# Designing a nanobody against a Reyranella DUF86 domain-containing protein

Target, the DUF86 domain-containing protein from Reyranella sp.: MRRSRSIDLLQDILDFIDRIEAWSPNAAVRDSDVDEKTLYAVLHALQHIGEAISRLPKDVTDLAPEIPWARIRAMRNLIAHDYAGVDATIVWKTVRERLPELRISVMSMIDRLGQD

Starting nanobody, numbered sequentially rather than by an antibody scheme: QVQLVESGGGLVQPGGSLRLSCAASGSDVEDLVTGWYRQAPGEQRESVASMAPLGITVYADSVKGRFTISRDNAKNTVALQMNSLKPEDTAVYYCHALLDDGVGKTDYWGQGTQVTVSS

Here is the predicted structure of the unmutated complex.
């Protein structure tokens, strides 16, 4: 049950990454081209990703020590504190540069948990 | 245990600039939410600027475009560059850090540094 629950959490993370990418397929062009409604949807999805990460057991996060878990928790905590004050430019930079890396690591974690 | 020490406060004329600095120990600033709050006499403490890892920043509407938060990971410091200062910016400024170690969240505060904007 704990291993299956962890796979479900990791799958939720992938699902939210997929949603962000679908909502903002060309966000890398210019940040000002994305409306406020889309920005808030992306922030909401980032919050859910952070929440799923916070529920992962230590023995699962230890499978991927390359992921900066403390930094992800800090990022989630700031976003949760003040959606309206978050700098949109930084949000889009995070989406472009960090989510692809997170996706790769999460997929590897799911594969490793499935092998055991 | 995180410890925070502010410096850089003082008296400045309207339109002037100040740079506040906060030295952290006990944890790396790149792993924390760090930021600045301020409190004027008779008012509630309010958030001014905050920074998370990866450069994510949040600013109060009243300081956007005038204040810039930054960090120096090598010195383990967080700074607030305050430009175009107004009398309304007069307050005690506090460095703040939030540590989330996966088990709990703990807020840490500095002792505060006075900023006075007056002719």
């Amino acid at each position: 049950m704990r291993r299956s629950r962890s796979i479900d959490l990791l799958q939720d993370i992938l699902d939210f990454i997929d949603r962000i990418e679908a909502w903002s397929p060309n966000a890398a062009v210019r940040d000002s081209d994305v409306d406020e409604k889309t920005l808030y949807a992306v922030l909401h999805a980032l919050q859910h990703i952070g929440e799923a990460i916070s529920r992962l057991p230590k023995d699962v996060t230890d499978l991927a020590p390359e992921i900066p878990w403390a930094r992800i928790r800090a990022m989630r905590n700031l976003i949760a504190h003040d959606y309206a004050g978050v700098d949109a430019t930084i949000v889009w930079k995070t989406v472009r540069e960090r989510l692809p890396e997170l996706r790769i690591s999460v997929m590897s974690m799911i594969d490793r948990l499935g092998q055991d | 245990q995180v410890q925070l020490v502010e410096s850089g406060g003082g008296l400045v004329q309207p339109g002037g600039s100040l740079r506040l600095s906060c030295a952290a120990s006990g944890s790396d600033v790149e792993d924390l939410v760090t930021g600045w709050y301020r409190q004027a006499p008779g008012e509630q403490r309010e958030s001014v600027a905050s920074m998370a890892p990866l450069g994510i920043t949040v600013y109060a509407d009243s300081v956007k475009g005038r204040f810039t938060i930054s960090r120096d990971n090598a010195k383990n410091t967080v700074a607030l560059q305050m430009n175009s200062l107004k009398p309304e910016d007069t307050a005690v400024y506090y460095c703040h850090a939030l540590l989330d170690d996966g088990v709990g969240k703990t807020d840490y505060w500095g002792q505060g540094t006075q900023v006075t904007v007056s002719s």

Every structure and outcome here is a computed prediction, untested by experiment.

## 1. Binder position 53

Problem: Does predicted binding get worse or better with P53V?

Solution: Worse, most likely. In CDR2, P53 rests against the target's helical R71 and A74, whereas the valine variant has no reliable placement. Branching close to the backbone may suit this spot poorly. The starting design remains the current lead.

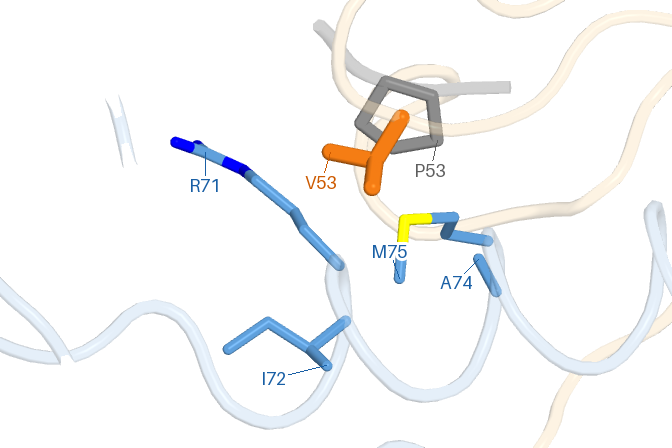
P53V beside target R71, I72, A74 and M75, with the old side chain gray, the new orange and the target blue. Only one of the repeated predictions is pictured each time, with dashes for its possible hydrogen bonds; the text counts only contacts that most of the models share.

## 2. Binder positions 28, 57 and 59

Problem: Does D28S+T57I+Y59R strengthen the modelled hold on the target?

Solution: Yes, predicted binding strengthens. Y59 only grazes target G85, but R59 makes a backbone hydrogen bond with it and a salt bridge with target D87. Position 57 keeps its backbone bond to D87, and neither residue at 28 in CDR1 makes steady contact. The charge pair is a plausible cause, though this step cannot separate the swaps. All three enter the current lead.

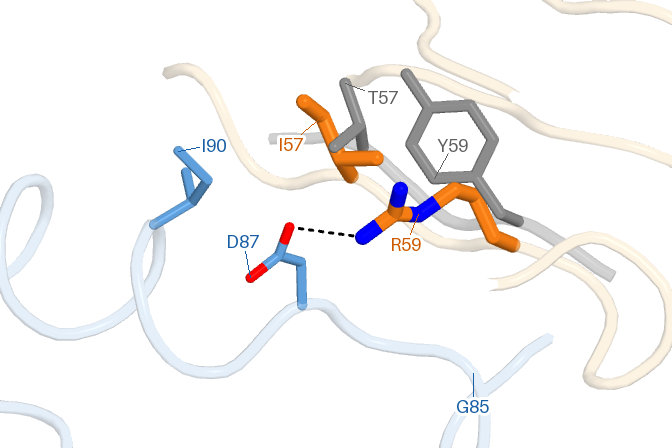
T57I and Y59R near target G85, D87 and I90.

## 3. Binder position 59

Problem: Does R59Y improve the predicted fit?

Solution: No, computed binding worsens. Restoring tyrosine alone removes both the salt bridge to target D87 and the backbone bond to target G85. This isolates arginine as a contributor to the previous gain, and R59 stays.

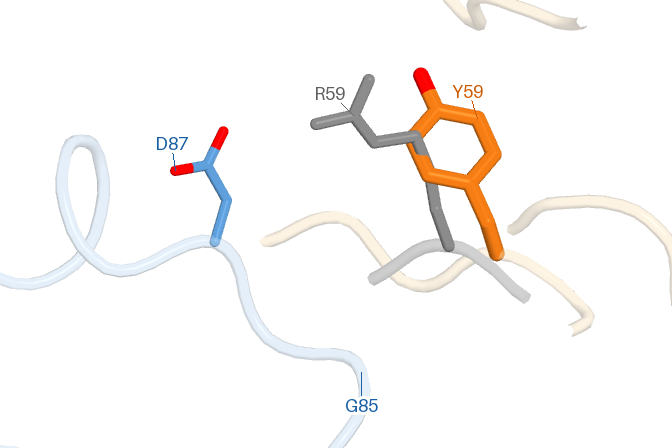
R59Y beside target G85 and D87.

## 4. Binder position 59

Problem: Is the target expected to be bound less tightly after R59H?

Solution: Yes, less tightly in the prediction. Like tyrosine, histidine merely brushes target G85 and loses both of arginine's links. Shorter and mostly uncharged at neutral pH, it is probably a poor partner for target D87. The current lead stands.

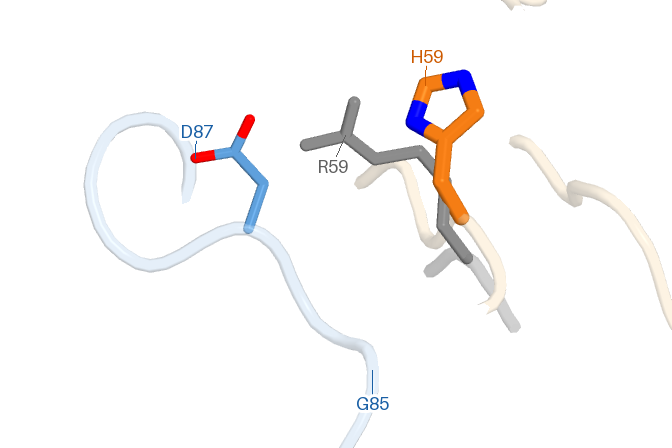
R59H beside target G85 and D87.

## 5. Binder positions 54, 55 and 101

Problem: How does L54P+G55A+D101S look for binding?

Solution: Poor; predicted binding deteriorates. L54 lies against target R71, I72 and M75 and hydrogen-bonds through its backbone to target T94. Proline, which has no backbone NH, only skims T94 and R98. Position 55 and CDR3 position 101 stay marginal, near target I90 and R73 respectively. Proline is the likeliest culprit, but is not tested alone. None is kept.

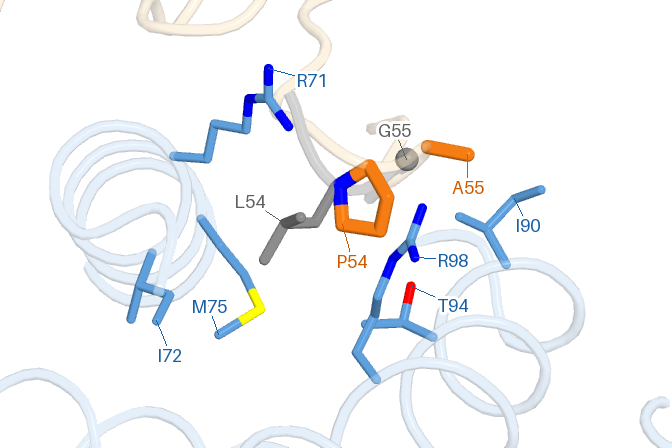
L54P and G55A near target R71, I72, M75, I90, T94 and R98.

## 6. Binder position 54

Problem: Is predicted binding worse or better with L54Q?

Solution: Most likely neither. Glutamine still lies against target R71 and M75. It gives up target I72 and the bond to T94, but hydrogen-bonds to the backbone of R71, which may compensate. The current lead keeps leucine.

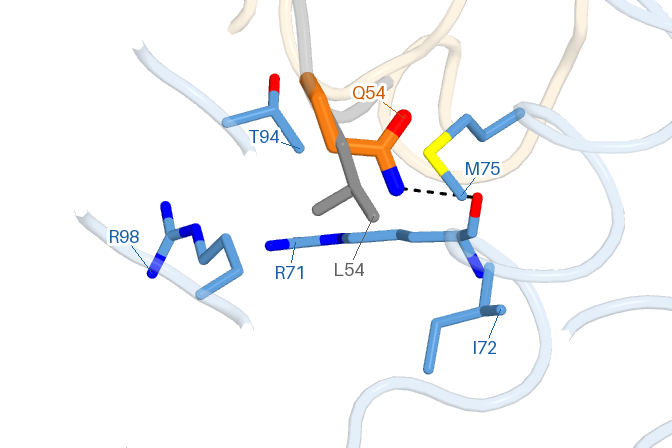
L54Q among target R71, I72, M75, T94 and R98.

## 7. Binder position 58

Problem: Does V58I strengthen the modelled grip?

Solution: No, predicted binding gets weaker. Both residues touch target L78, D82, G85 and V86, so these contacts do not explain the drop. Binder A52 loses touch with target M75, perhaps because the extra carbon nudges CDR2. Valine stays.

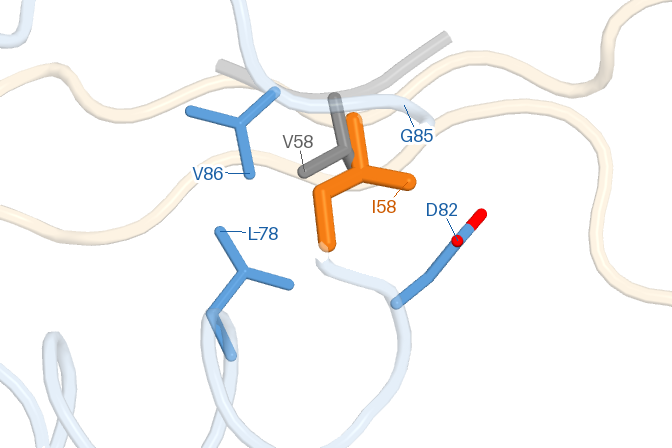
V58I against target L78, D82, G85 and V86.

## 8. Binder positions 54 and 56

Problem: Does L54D+I56Y improve computed complementarity?

Solution: No, predicted binding worsens sharply, and the placement becomes uncertain. L54 and I56 cover a largely hydrophobic patch including target I72, M75, I90 and V91. Burying a charge there could be costly, as could fitting a bulky ring. Both swaps are dropped.

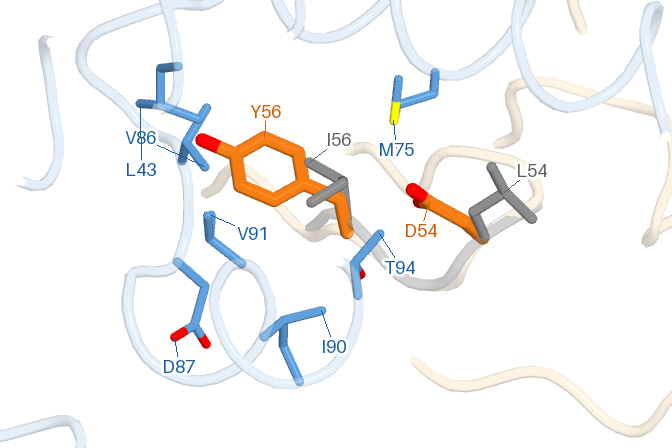
L54D and I56Y laid onto the earlier pose, near target L43, M75, I90, V91 and T94.

## 9. Binder position 53

Problem: Will the target be bound less tightly in the model after P53Y?

Solution: No, it is predicted to be held far more tightly. Where proline touches target R71 and A74, tyrosine spreads across P68, R71, I72 and R98. Its ring probably reaches a surface that proline and valine cannot, with long arginine side chains making good partners for an aromatic face.

The pose also shifts, so binder G55, I57 and R59 now make backbone bonds with target V91, T89 and D87 respectively. This variant becomes the current lead.

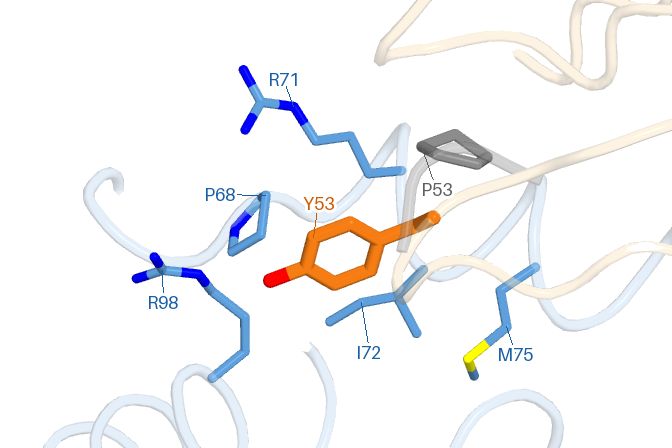
P53Y near target P68, R71, I72, M75 and R98, with the old binder laid onto the new pose.

## 10. Binder positions 52, 55 and 98

Problem: What is the binding outlook for A52N+G55F+L98M?

Solution: Very poor; predicted binding falls steeply. N52 keeps alanine's contacts with target A74 and L78 and adds a hydrogen bond to A74's backbone. In CDR3, M98 touches target N77 as leucine does. F55 trades the backbone bond to target V91 for contacts with L43, Q47, A80 and V86.

The pose moves, and binder Y53 loses target P68 and I72. New contacts apparently cannot repay that disruption, and none of the swaps is kept.

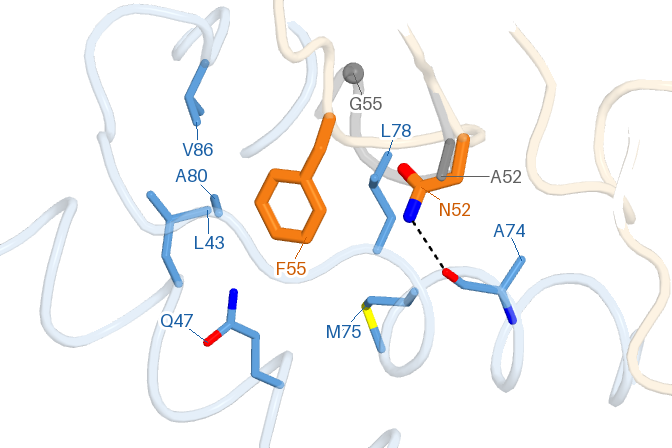
G55F and A52N near target L43, Q47, A74, L78, A80 and V86, with the old binder laid onto the new pose.

## 11. Binder position 59

Problem: Does R59K make predicted binding worse or better?

Solution: Worse, most likely. Lysine keeps the backbone bond to target D87 but loses the salt bridge. Positive charge alone seems insufficient, and arginine's reach and forked tip probably matter. R59 stays.

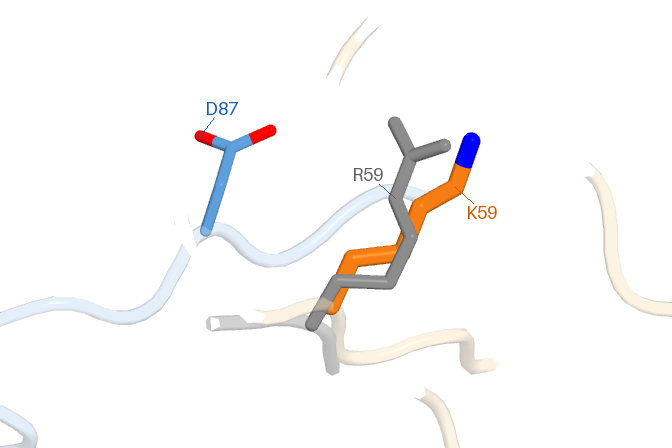
R59K beside target D87.

## 12. Binder position 57

Problem: Does I57E strengthen the computed hold?

Solution: No, predicted binding gets much weaker. The backbone bond moves from target T89 to D87, and although glutamate touches target I90, it sits close to D87's like charge. Binder G55 loses its bond to target V91, and I56 loses target L43 and L78. Repulsion may upset the pairing of the two chains. The current lead is unchanged.

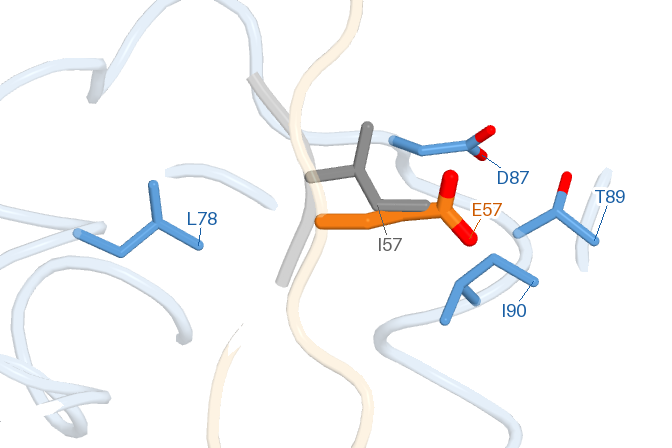
I57E near target L78, D87, T89 and I90.

## 13. Binder positions 55, 98 and 102

Problem: Does G55A+L98F+G102N improve the modelled fit?

Solution: No, predicted binding is far worse, with no dependable pose. In the current lead, G55 bonds to target V91's backbone, L98 touches target N77, and G102 grazes target R73. Replacing glycines may restrict the loops, but no single swap can be blamed. All are discarded.

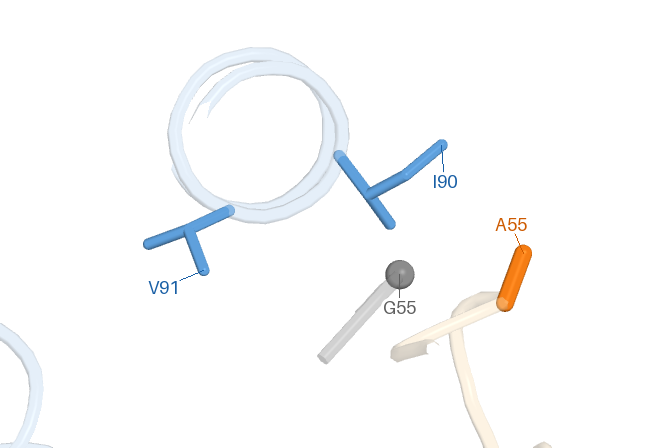
G55A beside target I90 and V91.

## 14. Binder positions 53, 57 and 59

Problem: Is a looser hold predicted after Y53P+I57T+R59Y?

Solution: Yes, a far looser one. Proline retreats from tyrosine's broad footprint to target R71 and A74. T57 loses the backbone bond to target T89, and Y59 loses both links to target D87. This agrees with the single swaps favoring Y53 and R59, and says little about threonine. The current lead stands.

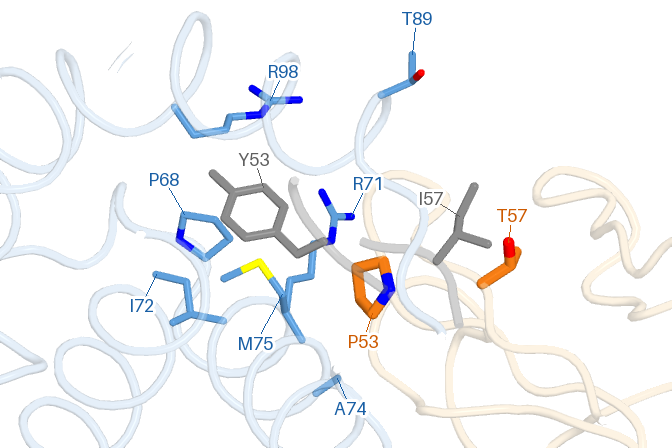
Y53P and I57T near target P68, R71, I72, A74, T89 and R98.

## 15. Binder positions 52 and 101

Problem: How does A52G+D101G look for binding?

Solution: Very poor; predicted binding drops heavily and the placement is unreliable. A52's methyl group sits against target A74 and L78, while D101 hardly reaches target R73. Lost packing or floppier loops could be responsible. Neither swap is kept.

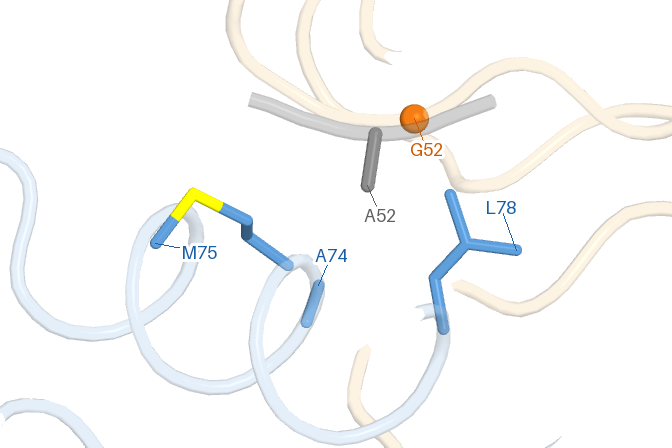
A52G beside target A74, M75 and L78.

## 16. Binder positions 50, 55 and 59

Problem: Is computed binding worse or better with S50R+G55R+R59F?

Solution: Much worse, most likely. S50 only brushes target L78, whereas R50 leans on it and forms a salt bridge with target D82. However, R55 touches target V91 without the backbone bond, F59 loses the salt bridge to target D87, and framework D61 loses target G85 and V86. These losses seem to outweigh the gain, and the current lead stays.

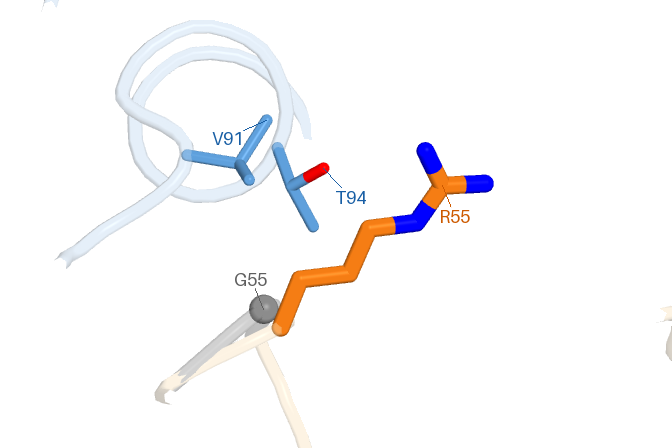
G55R beside target V91 and T94.

## 17. Binder positions 52, 59 and 101

Problem: Does A52Y+R59Y+D101W strengthen the modelled grip?

Solution: No, predicted binding gets far weaker, and no convincing pose emerges. Arginine's charge pair with target D87 is removed. Large rings may also crowd target A74 and L78 at position 52, or R73 at position 101. All three swaps are dropped.

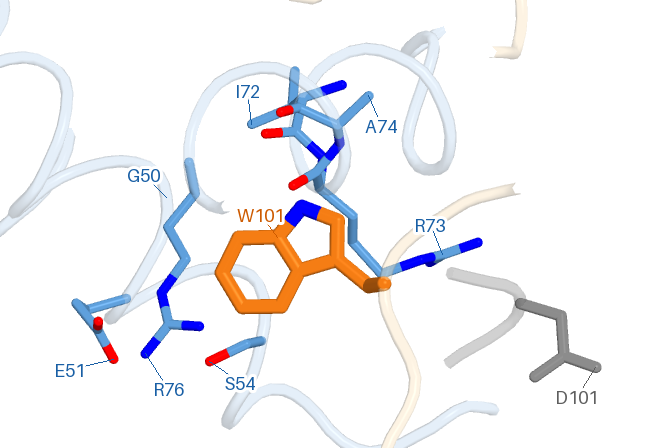
D101W laid onto the earlier pose, near target E51, S54, R73 and R76.

## 18. Binder positions 57 and 99

Problem: Does I57T+L99R improve predicted complementarity?

Solution: Yes, computed binding improves. T57 keeps the backbone bond to target T89, and neither residue at CDR3 position 99 makes steady contact. Binder Y53 gains target M75, and L54 takes over G55's backbone bond to target V91. The effect looks indirect and cannot be assigned to either swap. Both enter the current lead.

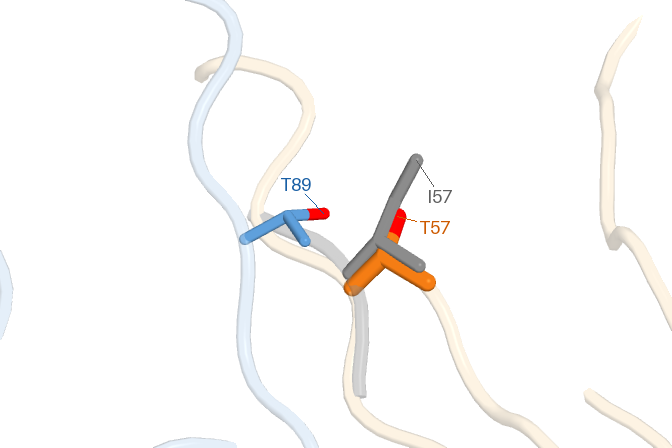
I57T beside target T89.

## What the predictions favor

The best design carries D28S+P53Y+Y59R+L99R, with T57 restored. It has a confidently modelled interface and far better predicted binding than the start.

Final nanobody: QVQLVESGGGLVQPGGSLRLSCAASGSSVEDLVTGWYRQAPGEQRESVASMAYLGITVRADSVKGRFTISRDNAKNTVALQMNSLKPEDTAVYYCHALRDDGVGKTDYWGQGTQVTVSS

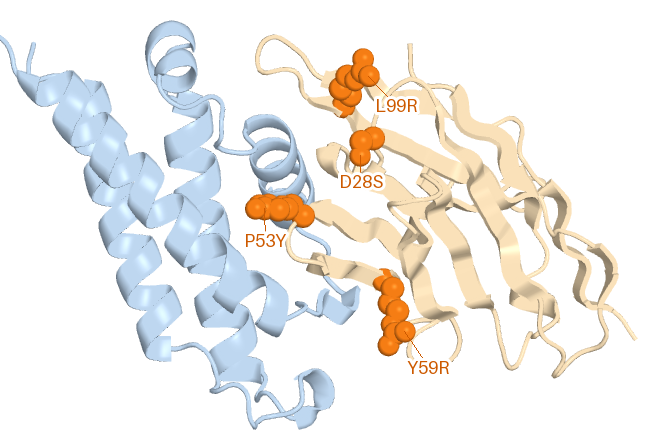
The final complex, with the target pale blue, the binder pale orange and side chains that differ from the start as orange spheres.

CDR2 carries most of the interface. The predictions favor tyrosine at binder position 53, spanning target P68, R71, I72, M75 and R98, and arginine at 59, paired with target D87. Aliphatic L54, I56 and V58 cover the hydrophobic surface around target M75 and L78, although glutamine is tolerated at 54 in the earlier pose. Binder positions 54, 57 and 59 make backbone bonds to target V91, T89 and D87, with threonine or isoleucine acceptable at 57.

Around this core, binder E30 and D31 pair with target R71, D100 with target R73, and framework K64 with target D87, though no swap tests these residues.

The predictions argue against valine at 53, glutamate at 57, isoleucine at 58, and even lysine in place of R59. They also favor keeping A52 and G55 and avoiding proline or aspartate at 54, but that evidence comes only from combined swaps.